The target is a DUF5648 domain-containing protein from Leucoagaricus sp. SymC.cos: MSNGVWNDHFYATSSPEIGAAGPGGFVEELPAGYVFLTQVPGTTPLYRCFFPAPANDHFHTANKAEFDEAVSNGCQPVEPVSGTIGFLYSRRVCGAIPLYRVYNPITMDHFYTSNKAERDTAVSSGGYKSEGIVGYVLRA

The starting design is an 88-residue minibinder: QHHIPHFESIRDQIEYGRNLVESLRKKGASPEEVLKYMKELYEIYKDEMGEDAREQLKLIMEAAEKDPEKAFDFLMAFLVLLFIALNQ

This is the structural model for those sequences.
Amino acid sequence: MSNGVWNDHFYATSSPEIGAAGPGGFVEELPAGYVFLTQVPGTTPLYRCFFPAPANDHFHTANKAEFDEAVSNGCQPVEPVSGTIGFLYSRRVCGAIPLYRVYNPITMDHFYTSNKAERDTAVSSGGYKSEGIVGYVLRA
Amino acid sequence: QHHIPHFESIRDQIEYGRNLVESLRKKGASPEEVLKYMKELYEIYKDEMGEDAREQLKLIMEAAEKDPEKAFDFLMAFLVLLFIALNQ
């Protein structure tokens, strides 16, 4: 487990870890599932940015207005494409499954999972509040 | 003959698809040839998948036709959805 040292470590306290966009149009693997690297019909951009210390928190959303607000509050978009790391479905299509987002306001961190039982446990006993479904990812 | 291998994991399916796309790129396939390949695969496998997957693959082929500069990107997305559809 890496510590949160400034220059080359991220403080990874939650699953999933959503990878950066690669070249080409192939699906980028996420711990919770896959997203497309090119926009196919029925998909919307998935945005990612990083809140630096004290939060040290990776933030993900498919909502552009929410992303812009996060950036205006100091969230740093991941590169190379101004935070866009891929494209995911906005509803259940082709067996795609929900990517849940939860937030702990005390630890100031987001946790992402496509496992509903894991999400429910985080909310019921982990100190997290549900922030709904980010979008739908391809099952791993 | 048709030939989409069965894989134990989606990661292996994605790697196989990546290698197919690279092979066509190395051969200098045109956007038209890439689209034709997608259409041939669709015709081979369309009766082995659900309506949901058929619709998505058709939409991808339409998108590739409208944007030839992204032909290989759409082929990659097409292959991944095809693999998922055939292994479900």
């Amino acid at each position: 487990m890496s510590n949160g040292v400034w220059n080359d470590h991220f403080y990874a306290t939650s699953s999933p870890e959503i990878g950066a966009a690669g070249p080409g149009g192939f699906v980028e693997e996420l711990p919770a599932g896959y997203v497309f690297l090119t926009q196919v019909p029925g998909t919307t951009p998935l945005y990612r940015c990083f809140f630096p210390a004290p939060a040290n928190d990776h933030f993900h959303t498919a909502n552009k207005a929410e992303f812009d607000e996060a950036v205006s509050n100091g969230c740093q978009p991941v590169e190379p494409v101004s935070g866009t790391i891929g494209f995911l479905y906005s509803r259940r299509v082709c067996g795609a499954i929900p990517l849940y987002r939860v937030y702990n306001p005390i630890t100031m961190d987001h946790f992402y999972t496509s496992n509903k039982a894991e999400r429910d446990t985080a909310v019921s006993s982990g100190g997290y509040k549900s922030e709904g479904i980010v979008g739908y990812v391809l099952r791993a | 003959q048709h030939h989409i291998p069965h894989f134990e994991s989606i990661r292996d399916q994605i790697e196989y698809g990546r290698n197919l796309v690279e092979s066509l790129r190395k051969k200098g396939a045109s956007p038209e040839e890439v689209l034709k390949y997608m259409k041939e695969l669709y015709e081979i496998y369309k009766d082995e998948m659900g309506e949901d997957a058929r619709e998505q693959l058709k939409l991808i082929m339409e998108a590739a036709e409208k944007d030839p500069e992204k032909a290989f990107d759409f082929l990659m997305a097409f292959l991944v959805l095809l693999f998922i559809a055939l292994n479900q």

The target's site combines strand residues Tyr34, Phe36, Tyr89 and Leu138 with loop residues including Thr38, Val40, Pro41, Val93 and Cys94. Binder helix 1 meets target Tyr34, helix 3 lies by target Pro41 and Tyr89, and helix 4 covers target Phe36 and Leu138. Every structure and outcome here is computed, with nothing measured in a lab. Each variant changes the parent, the best binder so far.

## Variant 1

Q: In helix 3, Gln56 hydrogen-bonds to target Tyr89 and touches target Val93 and Cys94, while Leu59 rests on target Pro41. True or false: p.Gln56Ile with p.Leu59Glu is predicted to outperform the parent.

A: False, it underperforms. Glu59 still meets target Pro41, but Ile56 keeps only target Val93. Isoleucine's side chain cannot hydrogen-bond, which may explain the loss.

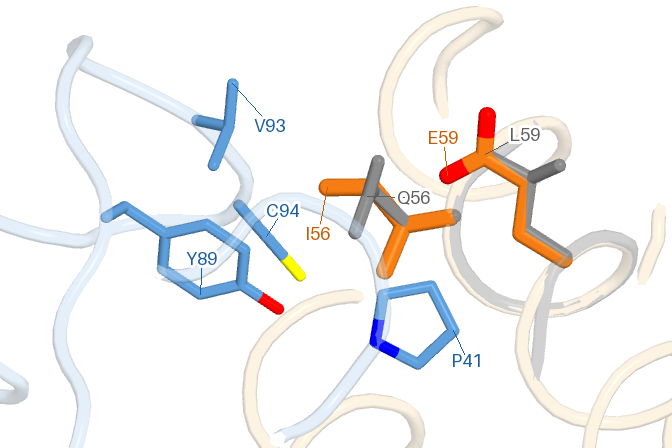
Changes p.Gln56Ile and p.Leu59Glu, with old side chains gray, new ones orange, and target Pro41, Tyr89, Val93 and Cys94 blue. Each close-up shows one of several predicted models, with close polar atoms joined by dashes; some don't hold up in repeat predictions, and the text doesn't count them.

## Variant 2

Q: Here p.Gln56Glu alters target Tyr89's partner, p.Asp73Glu alters target Thr38's, and p.Asp12Glu and p.Asn87Gln fall outside the interface. Is predicted binding stronger or weaker?

A: Neither; about equal. Glu56 keeps the hydrogen bond and Glu73 its contact, though packing against target Val93 and Pro41 thins. Glutamate's resemblance to glutamine probably helps it fit. The parent stays.

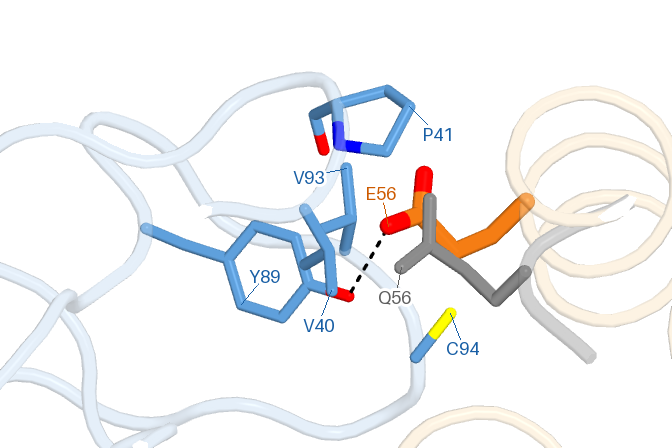
Change p.Gln56Glu beside target Tyr89, Val93 and Cys94.

## Variant 3

Q: Ile10 in helix 1 lies against target Tyr34 and Ala140. Does p.Ile10Thr, with p.Arg25Ile, p.Ser30Thr and p.Asp47Gly at noncontacting positions, raise predicted binding?

A: It does, and all four carry forward. The binder shifts, and Thr10 keeps target Tyr34 while hydrogen-bonding to target Arg139's backbone. Its hydroxyl plausibly helps, though no change is tested alone.

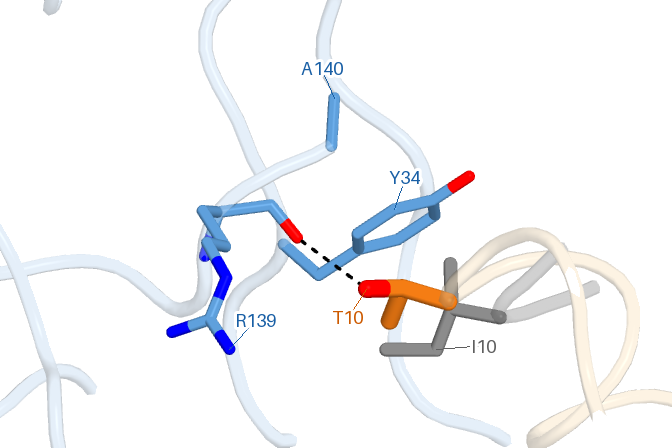
Change p.Ile10Thr among target Tyr34, Arg139 and Ala140.

## Variant 4

Q: Gln56 now bonds to both target Tyr89 and target Pro41's backbone, and Asp73 touches target Thr38. How do p.Gln56His and p.Asp73Glu, with p.Leu24Phe and p.Met76Asn off the interface, affect the computed favourability of binding?

A: It goes down. His56 retains target Tyr89 and Cys94 but loses target Pro41 and Val93 as the binder moves. A rigid ring may fit less well here.

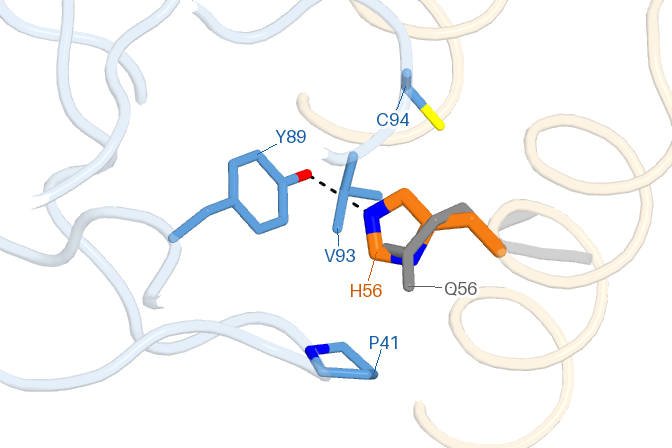
Change p.Gln56His near target Pro41, Tyr89 and Cys94.

## Variant 5

Q: His2, in a loop, has no stable target contact, while Gln56 makes those two hydrogen bonds. Up, down or flat: where does predicted binding go with p.His2Tyr and p.Gln56Glu?

A: Up, giving a new parent. In an adjusted pose, Glu56 bonds to target Tyr89 and touches target Cys94; Tyr2 finds no partner. A carboxylate may suit the target's hydroxyl, but variant 2 only tied with Glu56, so context probably matters.

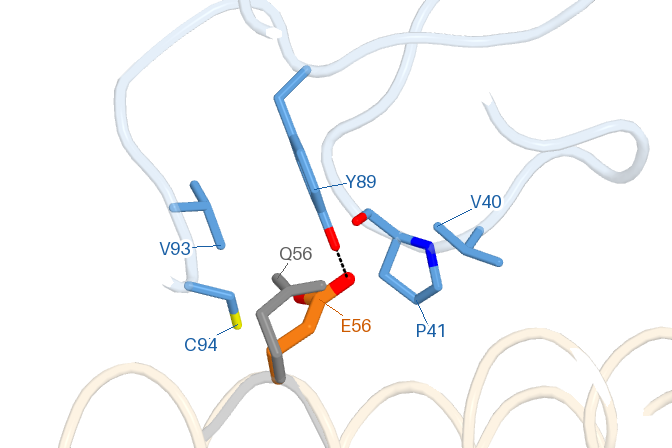
Change p.Gln56Glu with target Pro41, Tyr89 and Cys94.

## Variant 6

Q: Leu59 sits on target Pro41 and Ala77 on target Phe36; Arg11 grazes target Tyr34, and Ile25 target Asn3. What do p.Arg11Trp, p.Ile25Thr, p.Leu59Trp and p.Ala77Trp do to the modelled interaction?

A: They loosen it greatly. The binder cannot be placed reliably, so its contacts are unknown. Three tryptophans may crowd the interface, especially where a small alanine sat.

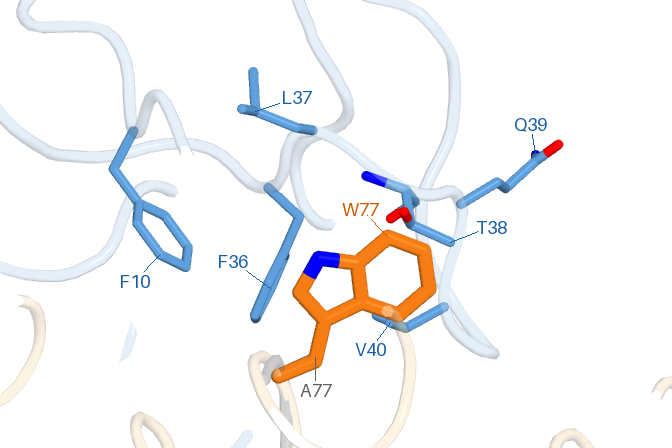
Change p.Ala77Trp, overlaid on the parent's pose, by target Phe36, Thr38 and Val40.

## Variant 7

Q: Thr10 engages target Tyr34 and Arg139, Leu59 meets target Pro41, Glu69 brushes target Met1, and Val21 has no lasting contact. True or false: p.Thr10Tyr, p.Val21Phe, p.Leu59Gln and p.Glu69Val together beat the parent's predicted binding.

A: False, they fall far short. Gln59 keeps its contact, while Phe21 and Val69 have none. Tyr10 lies against target Tyr34 and Ala140 but lacks threonine's backbone bond, a likely contributor.

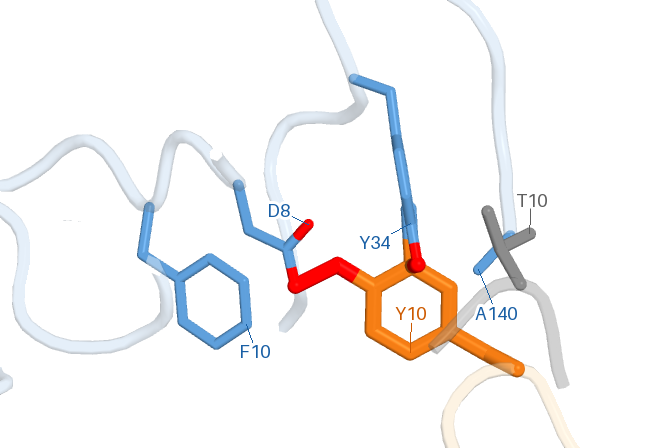
Change p.Thr10Tyr beside target Tyr34 and Ala140.

## Variant 8

Q: Ala53 in helix 3 just reaches target Cys94, and Asp12 is off the interface. With p.Asp12Glu and p.Ala53Ser, is predicted binding stronger or weaker?

A: Stronger, and both join the parent. The binder repositions, yet Ser53 still only grazes target Cys94 and Glu12 gains no partner. These contacts do not explain the gain.

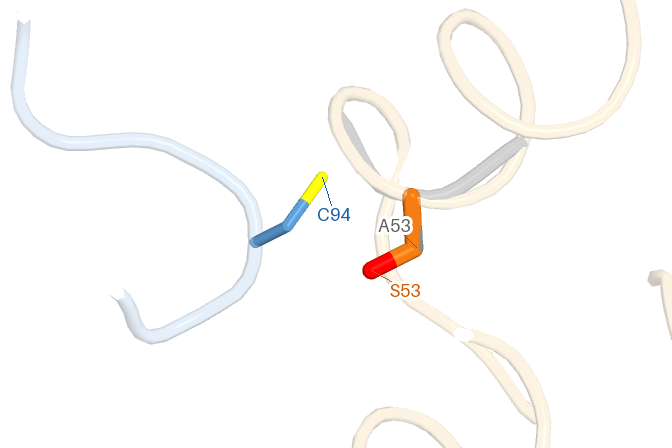
Change p.Ala53Ser next to target Cys94.

## Variant 9

Q: Binder loop residues Ile4 and His6 make no consistent target contact. Do p.Ile4Val and p.His6Glu raise predicted binding?

A: They don't; it is flat, so neither is kept. The pose moves, but both positions remain unengaged, probably explaining their tolerance.

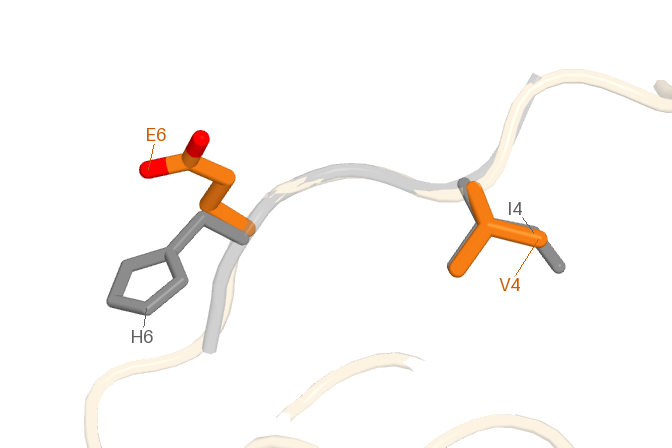
Changes p.Ile4Val and p.His6Glu, with no target residue close enough to draw.

## Variant 10

Q: In helix 1, Arg18 skims target Ile18, and Gln13 has no partner. How do p.Gln13Met and p.Arg18Glu affect the computed favourability of binding?

A: It is essentially unaffected, and the parent stands. After a shift, Glu18 brushes target Asn7 and Asp8, while Met13 stays free. Such glancing contacts likely contribute little.

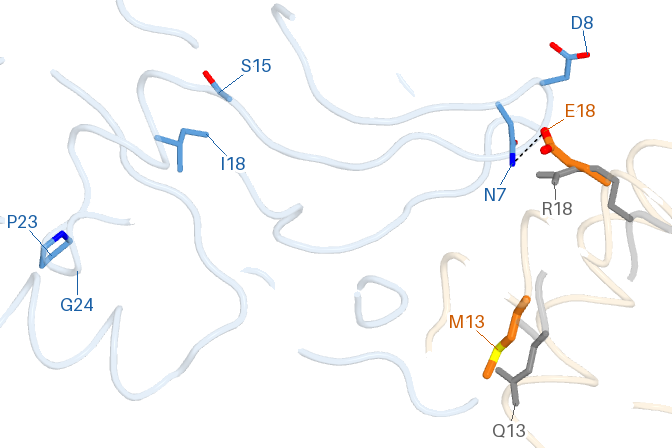
Changes p.Arg18Glu and p.Gln13Met with target Asn7, Asp8 and Ile18.

## Variant 11

Q: Glu56 bonds to target Tyr89, and Asp73 in helix 4 touches target Thr38. Up, down or flat: how does predicted binding respond to p.Glu56Ser and p.Asp73Asn?

A: Sharply down. The binder shifts and Asn73 gains a hydrogen bond to target Thr38, but Ser56 merely grazes target Cys94. Serine seems too short to reach target Tyr89.

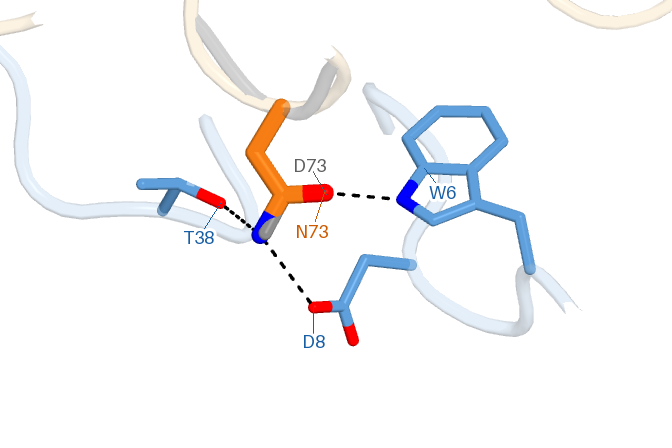
Change p.Asp73Asn near target Trp6, Asp8 and Thr38.

## Variant 12

Q: Arg11 lightly contacts target Tyr34, while Glu56 spans target Tyr89 and Cys94. What do p.Arg11Glu and p.Glu56Asp do to the modelled interaction?

A: They loosen it greatly. The binder docks differently: Glu11 still brushes target Tyr34, but Asp56 leaves target Tyr89 to bond with target Cys94's backbone. Aspartate keeps glutamate's charge, suggesting that length matters, though the charge reversal at 11 could contribute.

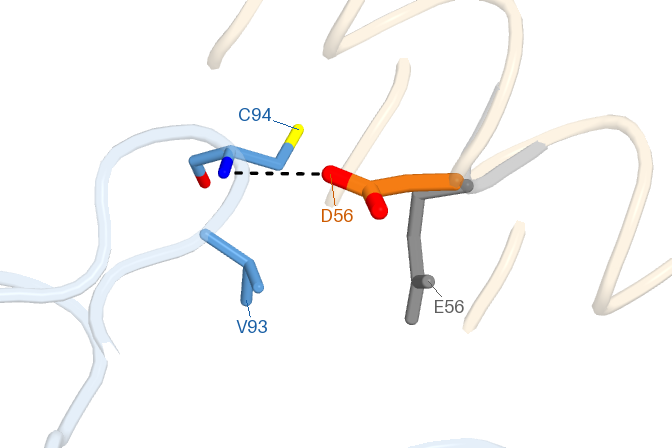
Change p.Glu56Asp beside target Val93 and Cys94.

## Variant 13

Q: Leu81 in helix 4 nestles against target Phe36 and Leu138, and Glu56 holds target Tyr89. True or false: p.Glu56Gln with p.Leu81Phe is expected to outperform the parent.

A: False, it underperforms badly. Both new residues make only faint contacts. The displaced binder brings Ala63 onto target Pro41 but loses its bonds to target Tyr89 and Cys94. Since earlier parents accommodate Gln56, phenylalanine's bulk is the likelier cause.

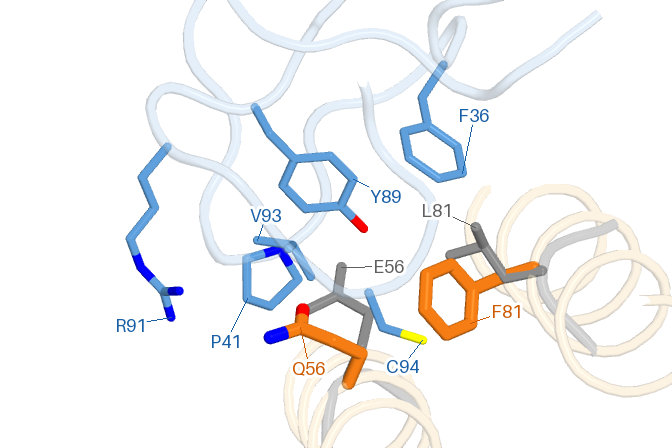
Changes p.Glu56Gln and p.Leu81Phe among target Phe36, Tyr89 and Cys94.

## Variant 14

Q: Thr10 and Asp52 hydrogen-bond to the target backbone at Arg139 and Cys94, respectively. Is predicted binding stronger or weaker with p.Thr10Tyr and p.Asp52Tyr?

A: Much weaker. The pose shifts, with Tyr10 against target Arg139 and Ala140 and Tyr52 scarcely reaching target Cys94. Both bonds vanish, suggesting that large rings cannot stand in for these short polar groups.

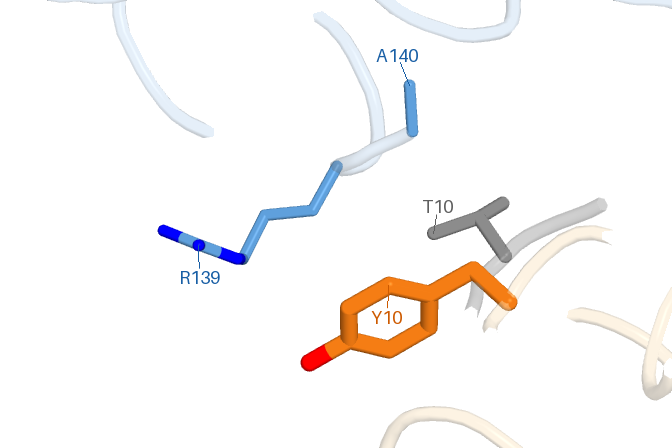
Change p.Thr10Tyr by target Arg139 and Ala140.

## Variant 15

Q: Asp52 and Glu56 supply helix 3's hydrogen bonds, Phe74 covers target Thr38 and Val40, and Ile84 meets target Leu138. Do p.Asp52Phe, p.Glu56Ala, p.Phe74Leu and p.Ile84Phe raise predicted binding?

A: They don't; they lower it steeply. The binder slides, putting Phe52 on target Arg91, Ala56 on target Tyr89, Leu74 on target Pro41, and Phe84 on target Leu138 and Arg139. Ser53 now bonds to target Cys94's backbone, but the new contacts apparently cannot replace the original bonds.

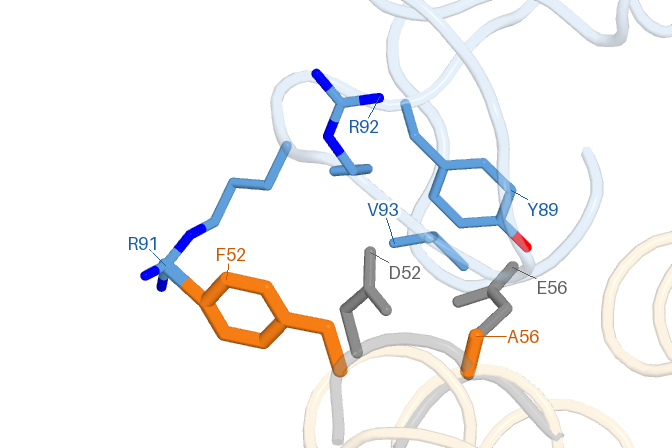
Changes p.Glu56Ala and p.Asp52Phe near target Tyr89 and Arg91.

## Variant 16

Q: In the parent's helix 1, Ile14 lies against target Phe26 and Tyr34, and Val21 against target Pro23. How do p.Ile14Thr and p.Val21Pro affect the computed favourability of binding?

A: It drops sharply. The binder moves and both positions lose their contacts. Threonine probably offers the aromatic rings too little nonpolar surface, and proline may distort the helix.

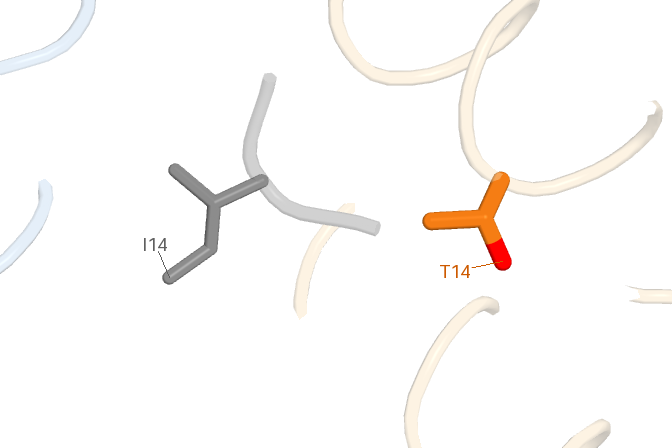
Change p.Ile14Thr, with no target residue near enough to show.

## Variant 17

Q: Ile14 meets target Phe26 and Tyr34, Ile84 meets target Leu138, and Asp52 and Glu56 bond to target Cys94 and Tyr89. Do p.Ile14Ala, p.Asp52Asn, p.Glu56Gln and p.Ile84Asn send predicted binding up or down, or leave it flat?

A: Far down. In a different pose, Ala14 touches target Tyr11, Asn52 touches target Arg91, and Gln56 contacts target Tyr89 without a hydrogen bond. Asn84 bonds to the target backbone at Cys94 and Gly95. Losing both hydrophobic isoleucines plausibly unseats the binder.

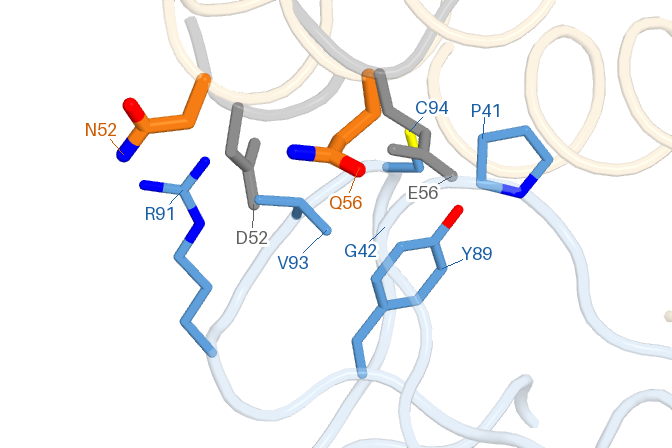
Changes p.Glu56Gln and p.Asp52Asn with target Tyr89, Arg91 and Cys94.

## What the target favours

Variant 8 is the best design, predicted to bind far better than the start: QYHIPHFESTREQIEYGRNLVESLIKKGATPEEVLKYMKELYEIYKGEMGEDSREELKLIMEAAEKDPEKAFDFLMAFLVLLFIALNQ

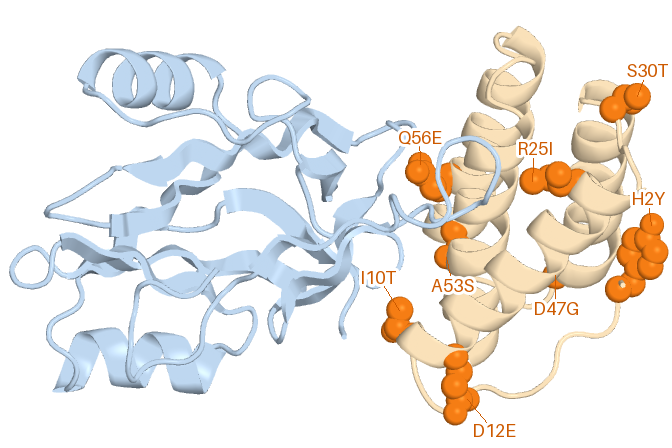
The final complex, with the target pale blue, the binder pale orange, and side chains that differ from the start as orange spheres.

The predictions favour three polar anchors on the binder: Thr10 for target Arg139's backbone, Asp52 for target Cys94's backbone, and a side chain at 56 that can reach and hydrogen-bond to target Tyr89, as glutamate does.

Around these, they favour fitted hydrophobic packing. Ile14 meets target Phe26 and Tyr34, and Val21 meets target Pro23. Leu59, Ile60 and Phe74, alongside Asp73, cover target Thr38, Val40 and Pro41. Small Ala77 and aliphatic Leu81 and Ile84 cover target Phe36 and Leu138.

Because the changes come in groups, individual lessons remain inferences. Still, the predictions argue against short or nonpolar residues at 56, bulky aromatics at 10, 52, 77 or 81, small or polar replacements at 14 and 84, and proline within helix 1.